Student: The target is a Ref family recombination enhancement nuclease from Spongiibacteraceae. Its site mixes greasy helical patches with acids and bases, so how can a nanobody cover the former without stranding the latter?

The target sequence is MTLVGRAPTREERLWMDRMVQVGCIVCRLYKKVYTPAEVHHLEGKVKPNAHLLTLPLCPCHHRLPGKAWVSRADGKKVFEAEFMPELDLLEITQALVEEMVLRGYLV

The starting nanobody, numbered sequentially rather than by an antibody scheme, is QVQLVESGGGLVQPGGSLRLSCAASGSISDFLMIGWYRQAPGEQRESVASMLSSGIALYADSVKGRFTISRDNAKNTVALQMNSLKPEDTAVYYCHALAPVGGRARHYWGQGTQVTVSS

Modelled complex:
């Protein structure tokens, strides 16, 4: 049973809006291209910090079964074996967002 | 380990041009971002020009139209063409890269190259 979490705070909404602007982190790292992303919650939406534990993934790497390449919908273990641990992707995404904000790519 | 080495700095008169180059030990196509910061004496380091791995470039307002960032994948370098130089462009220019290494994003800095614009 999936429980509905609390609404995100202003800071959490800003973080998730930046996820959408960053684009798919897998496409950036592995294909070197920008692809529009949606928000993937690593630990569901119930935990107190759930909206900060998020990754930008395009539909193909997030919710659609992998046909040409691995998708998160194929399962966490398969996804992490193909790319890297989700927490490592989060750390990379956080660093990228920080630098993009600093340089003016993001508001 | 990524190493960045700048070159092309020097002394130039106002209105002149310089071309800075940054040679990288890793493939520049694998960087998340690469570009240039500068720091004048007594000031904070500021972003000048940057390029995402996708090729999208961004410039500080103070240099737009005068500076152009470009990359050369064959030479594995990033260059900053600086035209119409002004005394306020005087600074140490640093190459900077953000690169994924071992599941982490790491920041790499060159040693800096001095640009002096003076009559």
């Amino acid at each position: 049973m999936t429980l509905v979490g609390r609404a995100p705070t202003r800071e959490e909404r800003l973080w998730m809006d930046r996820m959408v602007q960053v684009g798919c982190i897998v496409c950036r790292l592995y294909k070197k291209v920008y692809t529009p992303a949606e928000v993937h919650h690593l630990e569901g939406k119930v935990k107190p910090n759930a909206h900060l534990l998020t990754l930008p993934l395009c539909p193909c790497h997030h919710r659609l079964p992998g046909k040409a390449w691995v998708s998160r919908a194929d399962g966490k273990k398969v996804f992490e074996a193909e790319f890297m641990p989700e927490l490592d992707l989060l750390e990379i995404t956080q660093a990228l967002v920080e630098e993009m904000v600093l340089r003016g790519y993001l508001v | 380990q990524v190493q960045l080495v700048e070159s092309g700095g020097g002394l130039v008169q106002p209105g002149g041009s310089l071309r800075l180059s940054c040679a990288a030990s890793g493939s520049i196509s694998d960087f998340l971002m690469i570009g240039w910061y500068r720091q004048a004496p007594g000031e904070q380091r500021e972003s000048v020009a940057s390029m995402l791995s996708s090729g999208i470039a961004l410039y500080a307002d103070s240099v737009k139209g005068r500076f152009t960032i470009s990359r050369d994948n064959a030479k594995n370098t990033v260059a900053l063409q600086m035209n119409s130089l002004k005394p306020e462009d005087t600074a140490v220019y640093y190459c900077h890269a953000l690169a994924p290494v071992g599941g982490r994003a790491r920041h790499y800095w060159g040693q800096g190259t001095q640009v002096t614009v003076s009559s």

Tutor: It has to match them patch by patch. Every structure and outcome here is computed, and would need experiments to confirm it. Each trial builds on the best design so far, the incumbent.

Student: First comes D30A/L52I, in CDR1 and CDR2. Stronger or weaker?

Tutor: Much weaker, by prediction. Alanine cannot keep D30's salt bridge to target K32, and I52 loses leucine's hold on target Y105. Either loss could be responsible.

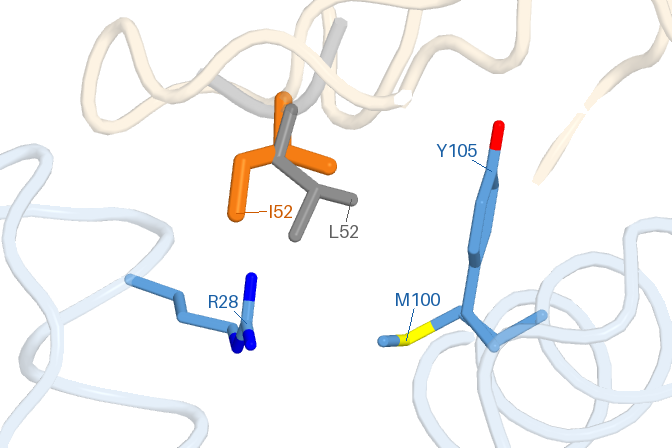
L52I near target R28, M100 and Y105, with the old side chain gray, the new one orange and target residues blue. Dashes in these pictures mark polar contacts in a single prediction; only those that persist from model to model count as bonds in the text.

Student: What does A57T/P100V, in CDR2 and CDR3, do to the complex?

Tutor: It strengthens the modelled complex and becomes the incumbent. Binder position 57 still only grazes target Y105, while 100 moves from target L29 to I92, a suitable hydrophobic partner for valine. Binder W36 and A105 gain backbone hydrogen bonds to target R103 and E91, though L58 loses one. Neither substitution is tested alone.

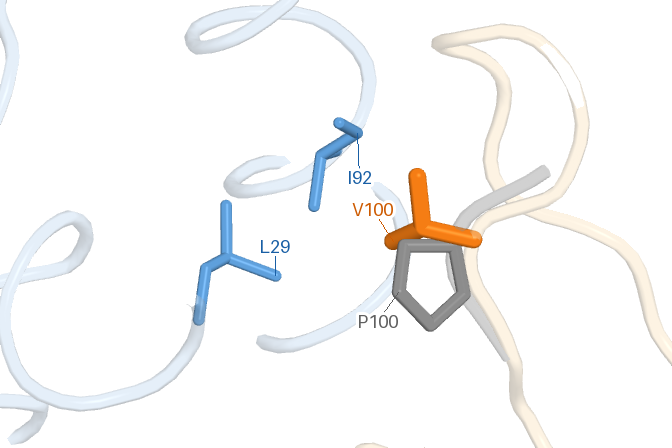
P100V beside target L29 and I92.

Student: If I skip M33I/H107K, in CDR1 and CDR3, do I miss a better binder?

Tutor: No, predicted binding is about equal, so the incumbent stays. Binder I33 trades target Y105 for L96 while still touching E99, M100 and R103. Binder K107 gains a salt bridge to target E98, without evident net benefit.

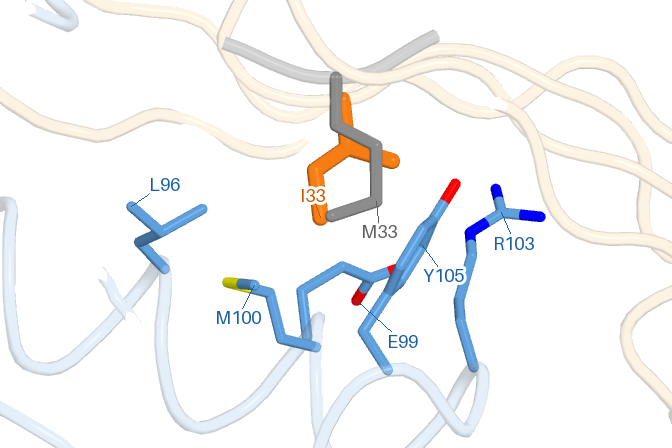
M33I among target L96, E99, M100, R103 and Y105.

Student: Is S29A/M33D, both in CDR1, stronger or weaker?

Tutor: Stronger in the predictions, and both substitutions carry forward. Binder position 29 hardly reaches target K32 either way. D33 gives up methionine's packing on target M100 and Y105 but forms a salt bridge with R103, which plausibly outweighs sitting near the like charge of target E99.

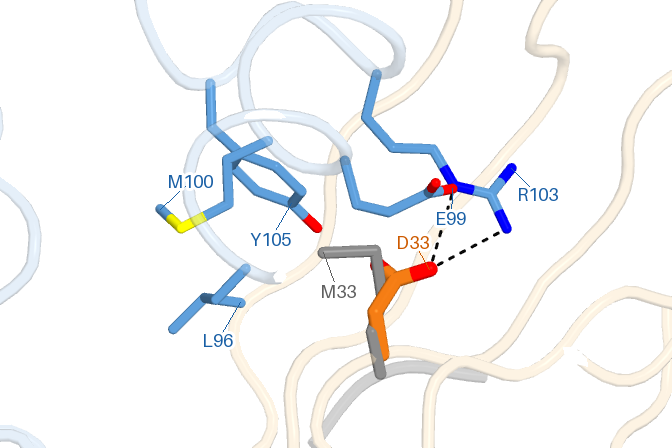
M33D near target E99, M100, R103 and Y105.

Student: How does L32Q/L52P, in CDR1 and CDR2, affect the complex?

Tutor: It weakens predicted binding. Binder Q32 hydrogen-bonds to target R28, where leucine packed, but puts a polar amide against L29 and L96. P52 still touches target Y105, yet nearby binder S50 loses its backbone hydrogen bond there, perhaps because proline constrains the loop.

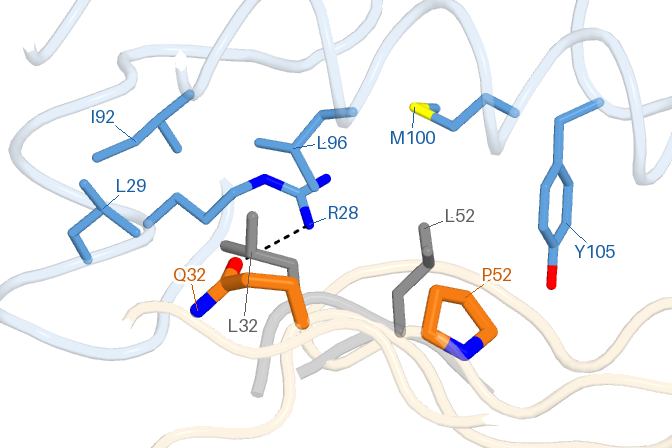
L32Q/L52P with target R28, L29, L96 and Y105.

Student: Would dropping A29P/L52I, in the same loops, cost me a better binder?

Tutor: No, computed binding declines. Binder P29 loses alanine's faint touch on target K32. I52 keeps target Y105 this time, but binder S50 stops packing on it, and L32 slips off target R28. Both substitutions restrict the backbone, which may disturb their neighbours.

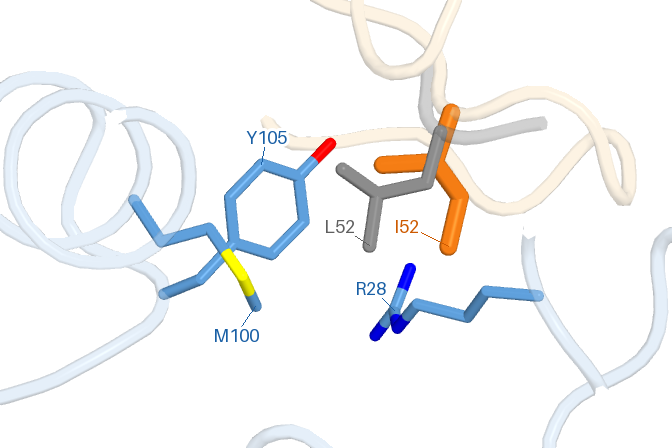
L52I near target R28, M100 and Y105.

Student: Which way does L32F/L98P go, in CDR1 and CDR3?

Tutor: Far weaker by prediction, with no reliable binding arrangement. The incumbent's L32 covers target R28, L29 and L96, and its L98 covers A95, L96 and E99. A bulky ring and a backbone-locking proline could each spoil that fit.

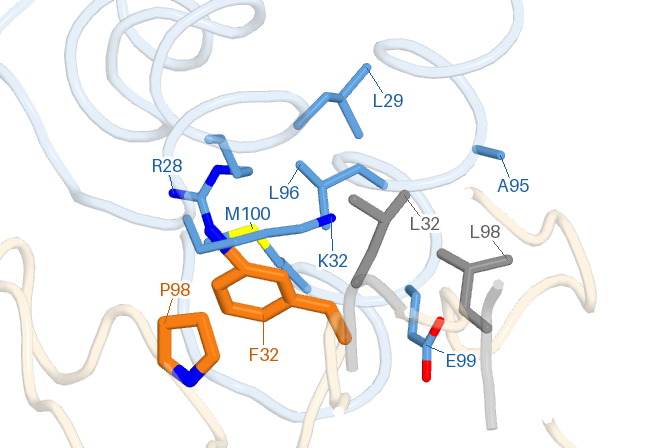
L32F/L98P near target R28, L29, A95, L96 and E99.

Student: What does S50F/I56Y, within CDR2, do?

Tutor: It greatly weakens the modelled complex. Binder S50 hydrogen-bonds to target Y105 through both side chain and backbone, whereas F50 only rests on R103. Y56 also loses isoleucine's backbone bond to target Y105, so the larger rings seem to dislodge this loop.

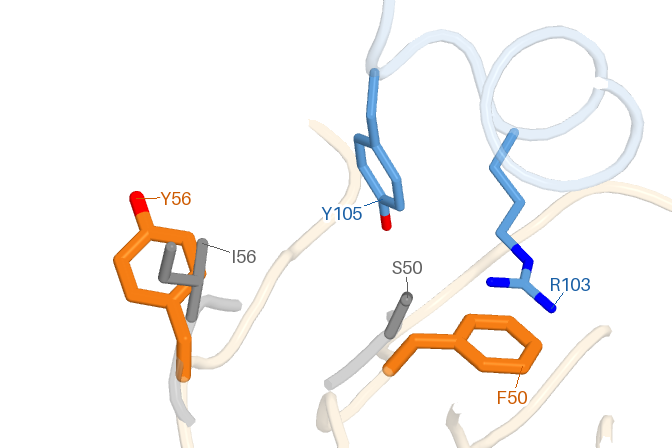
S50F/I56Y beside target R103 and Y105.

Student: Can I drop S50N/S53A, also in CDR2, without missing an improvement?

Tutor: Yes, predicted binding falls sharply. Binder N50 keeps one hydrogen bond to target Y105 but lacks serine's backbone bond. Position 53 goes from brushing target R28 and K32 to brushing only K32. These modest changes don't fully explain so large a fall.

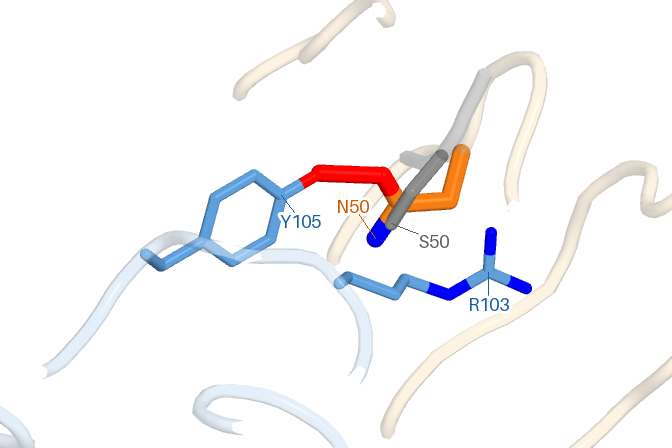
S50N beside target R103 and Y105.

Student: Stronger or weaker for L32D/L58I, in CDR1 and CDR2?

Tutor: Much weaker as computed, and the binder's placement is uncertain. Aspartate would bring charge against target L29 and L96, where leucine fits. Isoleucine's branching might upset binder L58's packing on target G104 and Y105 and its backbone bond to the latter.

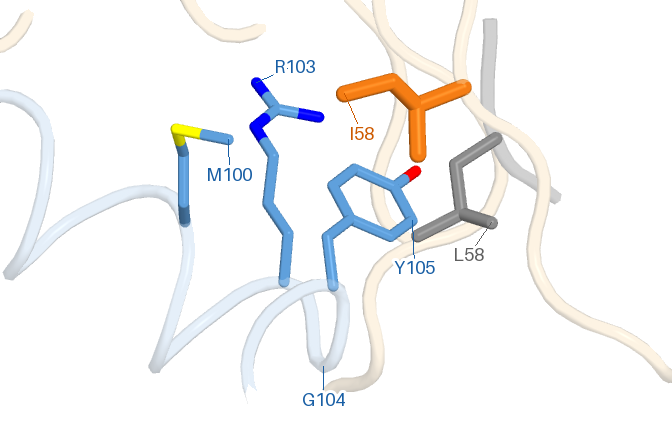
L58I near target M100, R103, G104 and Y105.

Student: What happens to the complex with D33Q/S53K, again in CDR1 and CDR2?

Tutor: Its predicted strength drops steeply, and no convincing geometry emerges. Neutral glutamine cannot keep D33's salt bridge to target R103. Lysine would put a positive charge where serine skims target R28 and K32, so repulsion may contribute.

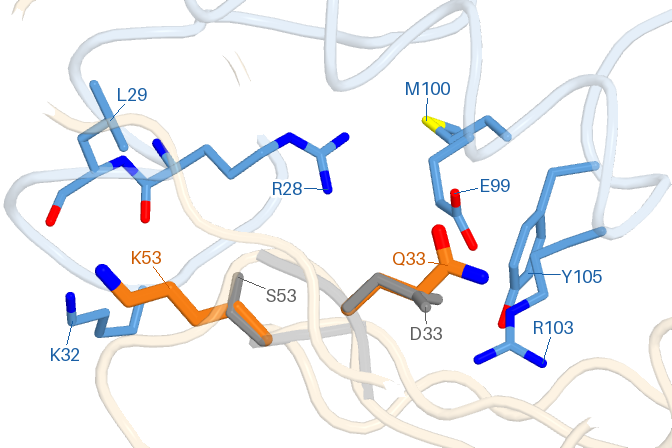
D33Q/S53K laid onto the incumbent's pose, near target R28, K32, E99 and R103.

Student: Would omitting L98Q/G103S, both in CDR3, lose a better binder?

Tutor: No, expected binding is far poorer, with no trustworthy pose. Glutamine would replace a hydrophobic contact on target A95 and L96 with a polar one. Binder G103 scarcely touches target M84, D88 and I92, but its flexibility may serve the loop.

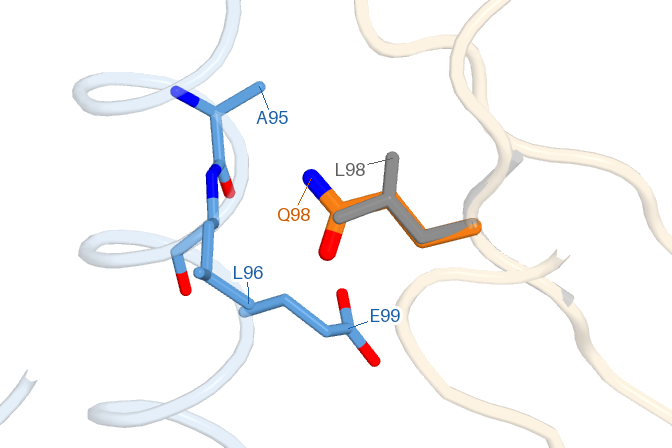
L98Q laid onto the incumbent's pose, beside target A95, L96 and E99.

Student: Is the CDR2 pair S50Y/L52Y stronger or weaker?

Tutor: Far weaker in the model. Binder Y50 packs on target R103 and Y105 without serine's hydrogen bonds, and Y52 shifts from target Y105 to M100. Binder D33 also stops packing on target E99 and R103, suggesting that the rings crowd the interface.

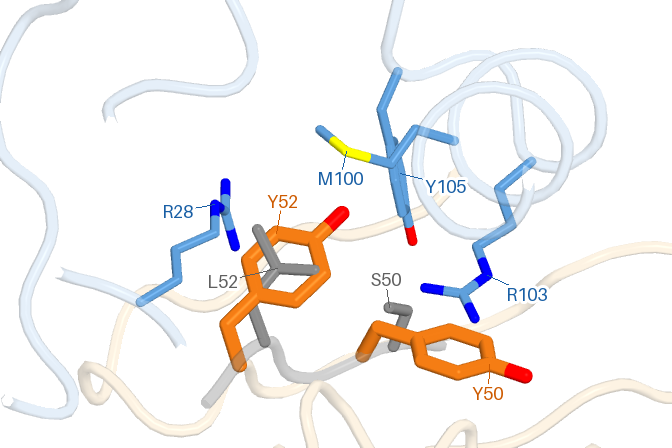
S50Y/L52Y with target R28, M100, R103 and Y105.

Student: What does L32M/G35S do around CDR1?

Tutor: It weakens predicted binding substantially. Binder M32 keeps target L29 and L96 but swaps R28 for I92. S35 hydrogen-bonds to target R103, which glycine hardly touched, while binder D30 loses its salt bridge to target K32. The new contacts apparently don't pay for the rearrangement.

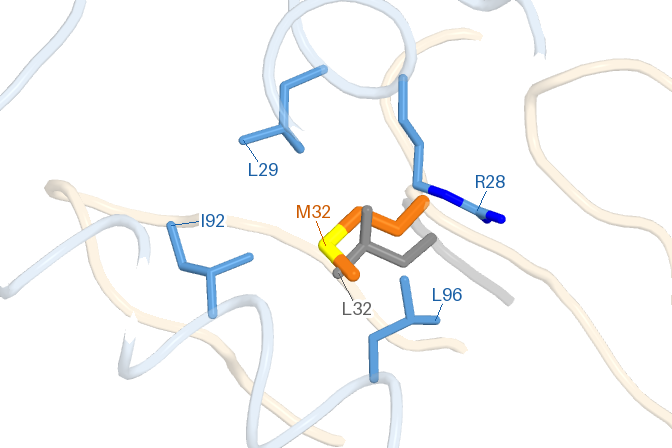
L32M among target R28, L29, I92 and L96.

Student: If I set aside L32R/A105F, in CDR1 and CDR3, am I overlooking a gain?

Tutor: No, computed binding is much worse, and the pose is unresolved. Arginine would place charge on leucine's greasy patch, close to target R28. Phenylalanine may be too large where binder A105 packs on target I92 and makes a backbone bond to E91.

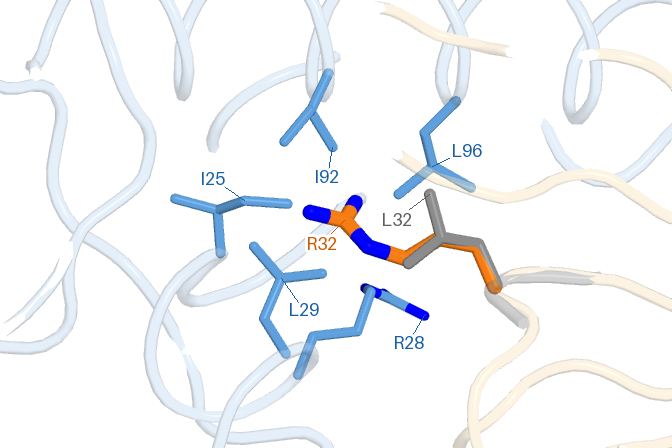
L32R laid onto the incumbent's pose, near target R28, L29, I92 and L96.

Student: Stronger or weaker with S53R/L98I, in CDR2 and CDR3?

Tutor: Much weaker by prediction, without a dependable pose. Target R28 and K32 could repel the new arginine, although the variant with alanine there also fared badly. Isoleucine stays hydrophobic but branches earlier than leucine, and may fit target A95 and L96 poorly.

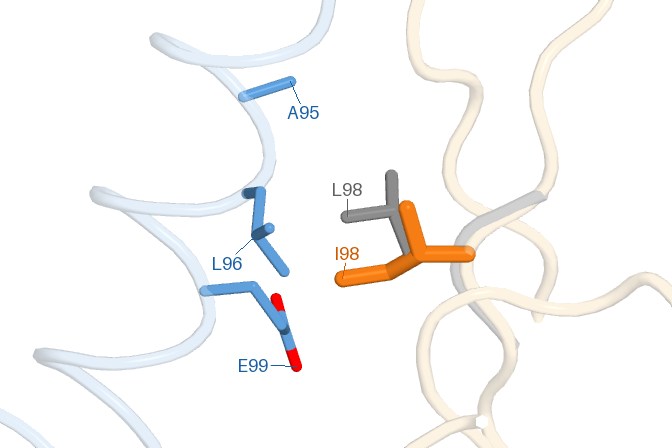
L98I laid onto the incumbent's pose, beside target A95, L96 and E99.

Student: How does D33I/L98V, in CDR1 and CDR3, change things?

Tutor: The modelled complex becomes far weaker. Binder I33 touches target E99 and R103 but has no salt bridge, and the shorter V98 loses steady contact with the target helix. Binder W36 and A49 also lose their backbone bonds to target R103.

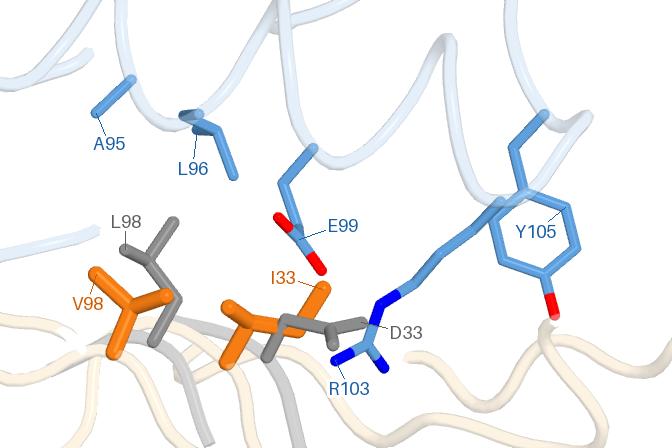
D33I/L98V with target A95, L96, E99, R103 and Y105.

Student: Would I miss a better binder by dropping A29Y/L52Y, in CDR1 and CDR2?

Tutor: No, predicted binding declines. Binder Y29 only grazes target K32, as alanine did. Y52 again leaves target Y105 for M100, and binder S50 loses its backbone bond to Y105, hinting that leucine supports that bond better.

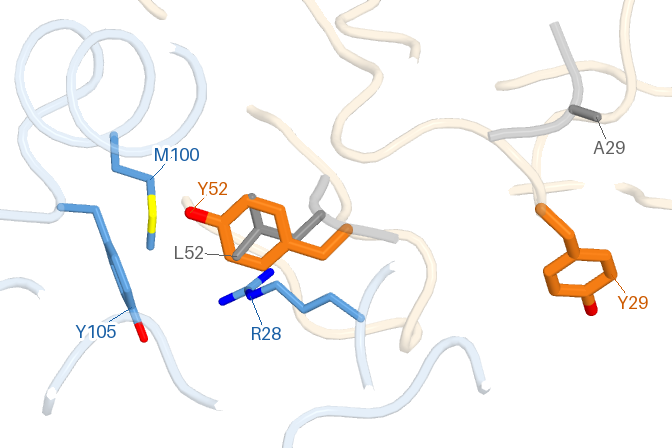
L52Y/A29Y near target R28, M100 and Y105.

Student: And S54D/A99I, in CDR2 and CDR3: stronger or weaker?

Tutor: Stronger by prediction, so it becomes the incumbent. Binder S54 only skimmed target K32, V33 and Y34, whereas D54 packs on the last two and forms a salt bridge with R28. Binder position 99 has no steady contact either way, though neighbouring V100 gains target L29. The charge pair is the likelier cause, but it isn't isolated.

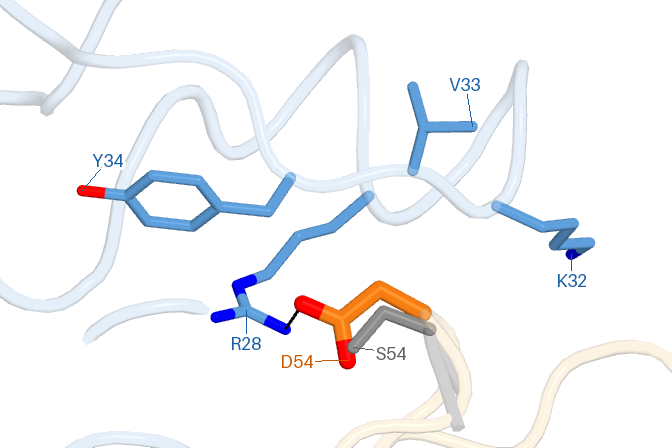
S54D with target R28, K32, V33 and Y34.

Student: Which design comes out best overall?

Tutor: This last one, carrying S29A/M33D/S54D/A57T/A99I/P100V. Its predicted binding is far better than the start's, with a confidently modelled interface.

Its sequence is QVQLVESGGGLVQPGGSLRLSCAASGSIADFLDIGWYRQAPGEQRESVASMLSDGITLYADSVKGRFTISRDNAKNTVALQMNSLKPEDTAVYYCHALIVVGGRARHYWGQGTQVTVSS

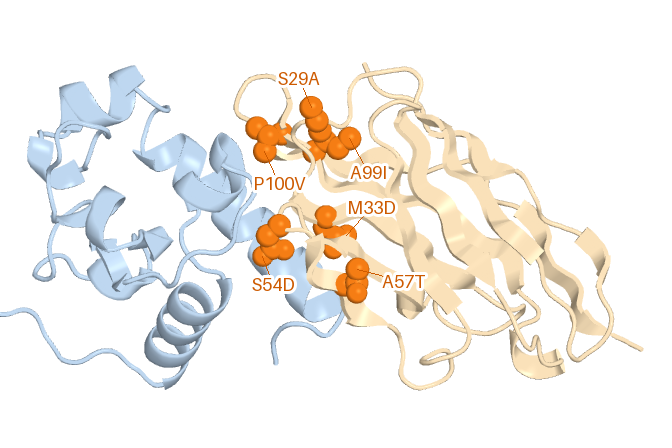
The final complex, with the target pale blue, the binder pale orange and side chains that differ from the start as orange spheres.

Student: So what does this target want from a binder?

Tutor: The predictions favor acids facing its basic residues: binder D30 for target K32, D33 for R103 and D54 for R28. The binder's framework also holds target R103, through W36, Y37, S47 and A49, while binder R104 pairs with target D88.

On the target's helices they favor aliphatic side chains: binder L32 against I92 and L96, L98 against A95, V100 against L29 and I92, and a small A105 against I92. Around target Y105 they favor a small hydrogen-bonding serine at binder position 50, with leucines at 52 and 58.

They argue against bulk at binder position 50, positive charge at 53, and replacing the leucines at 32, 52 or 98, even with similar residues. Since substitutions always come in pairs here, each single-position preference remains an inference.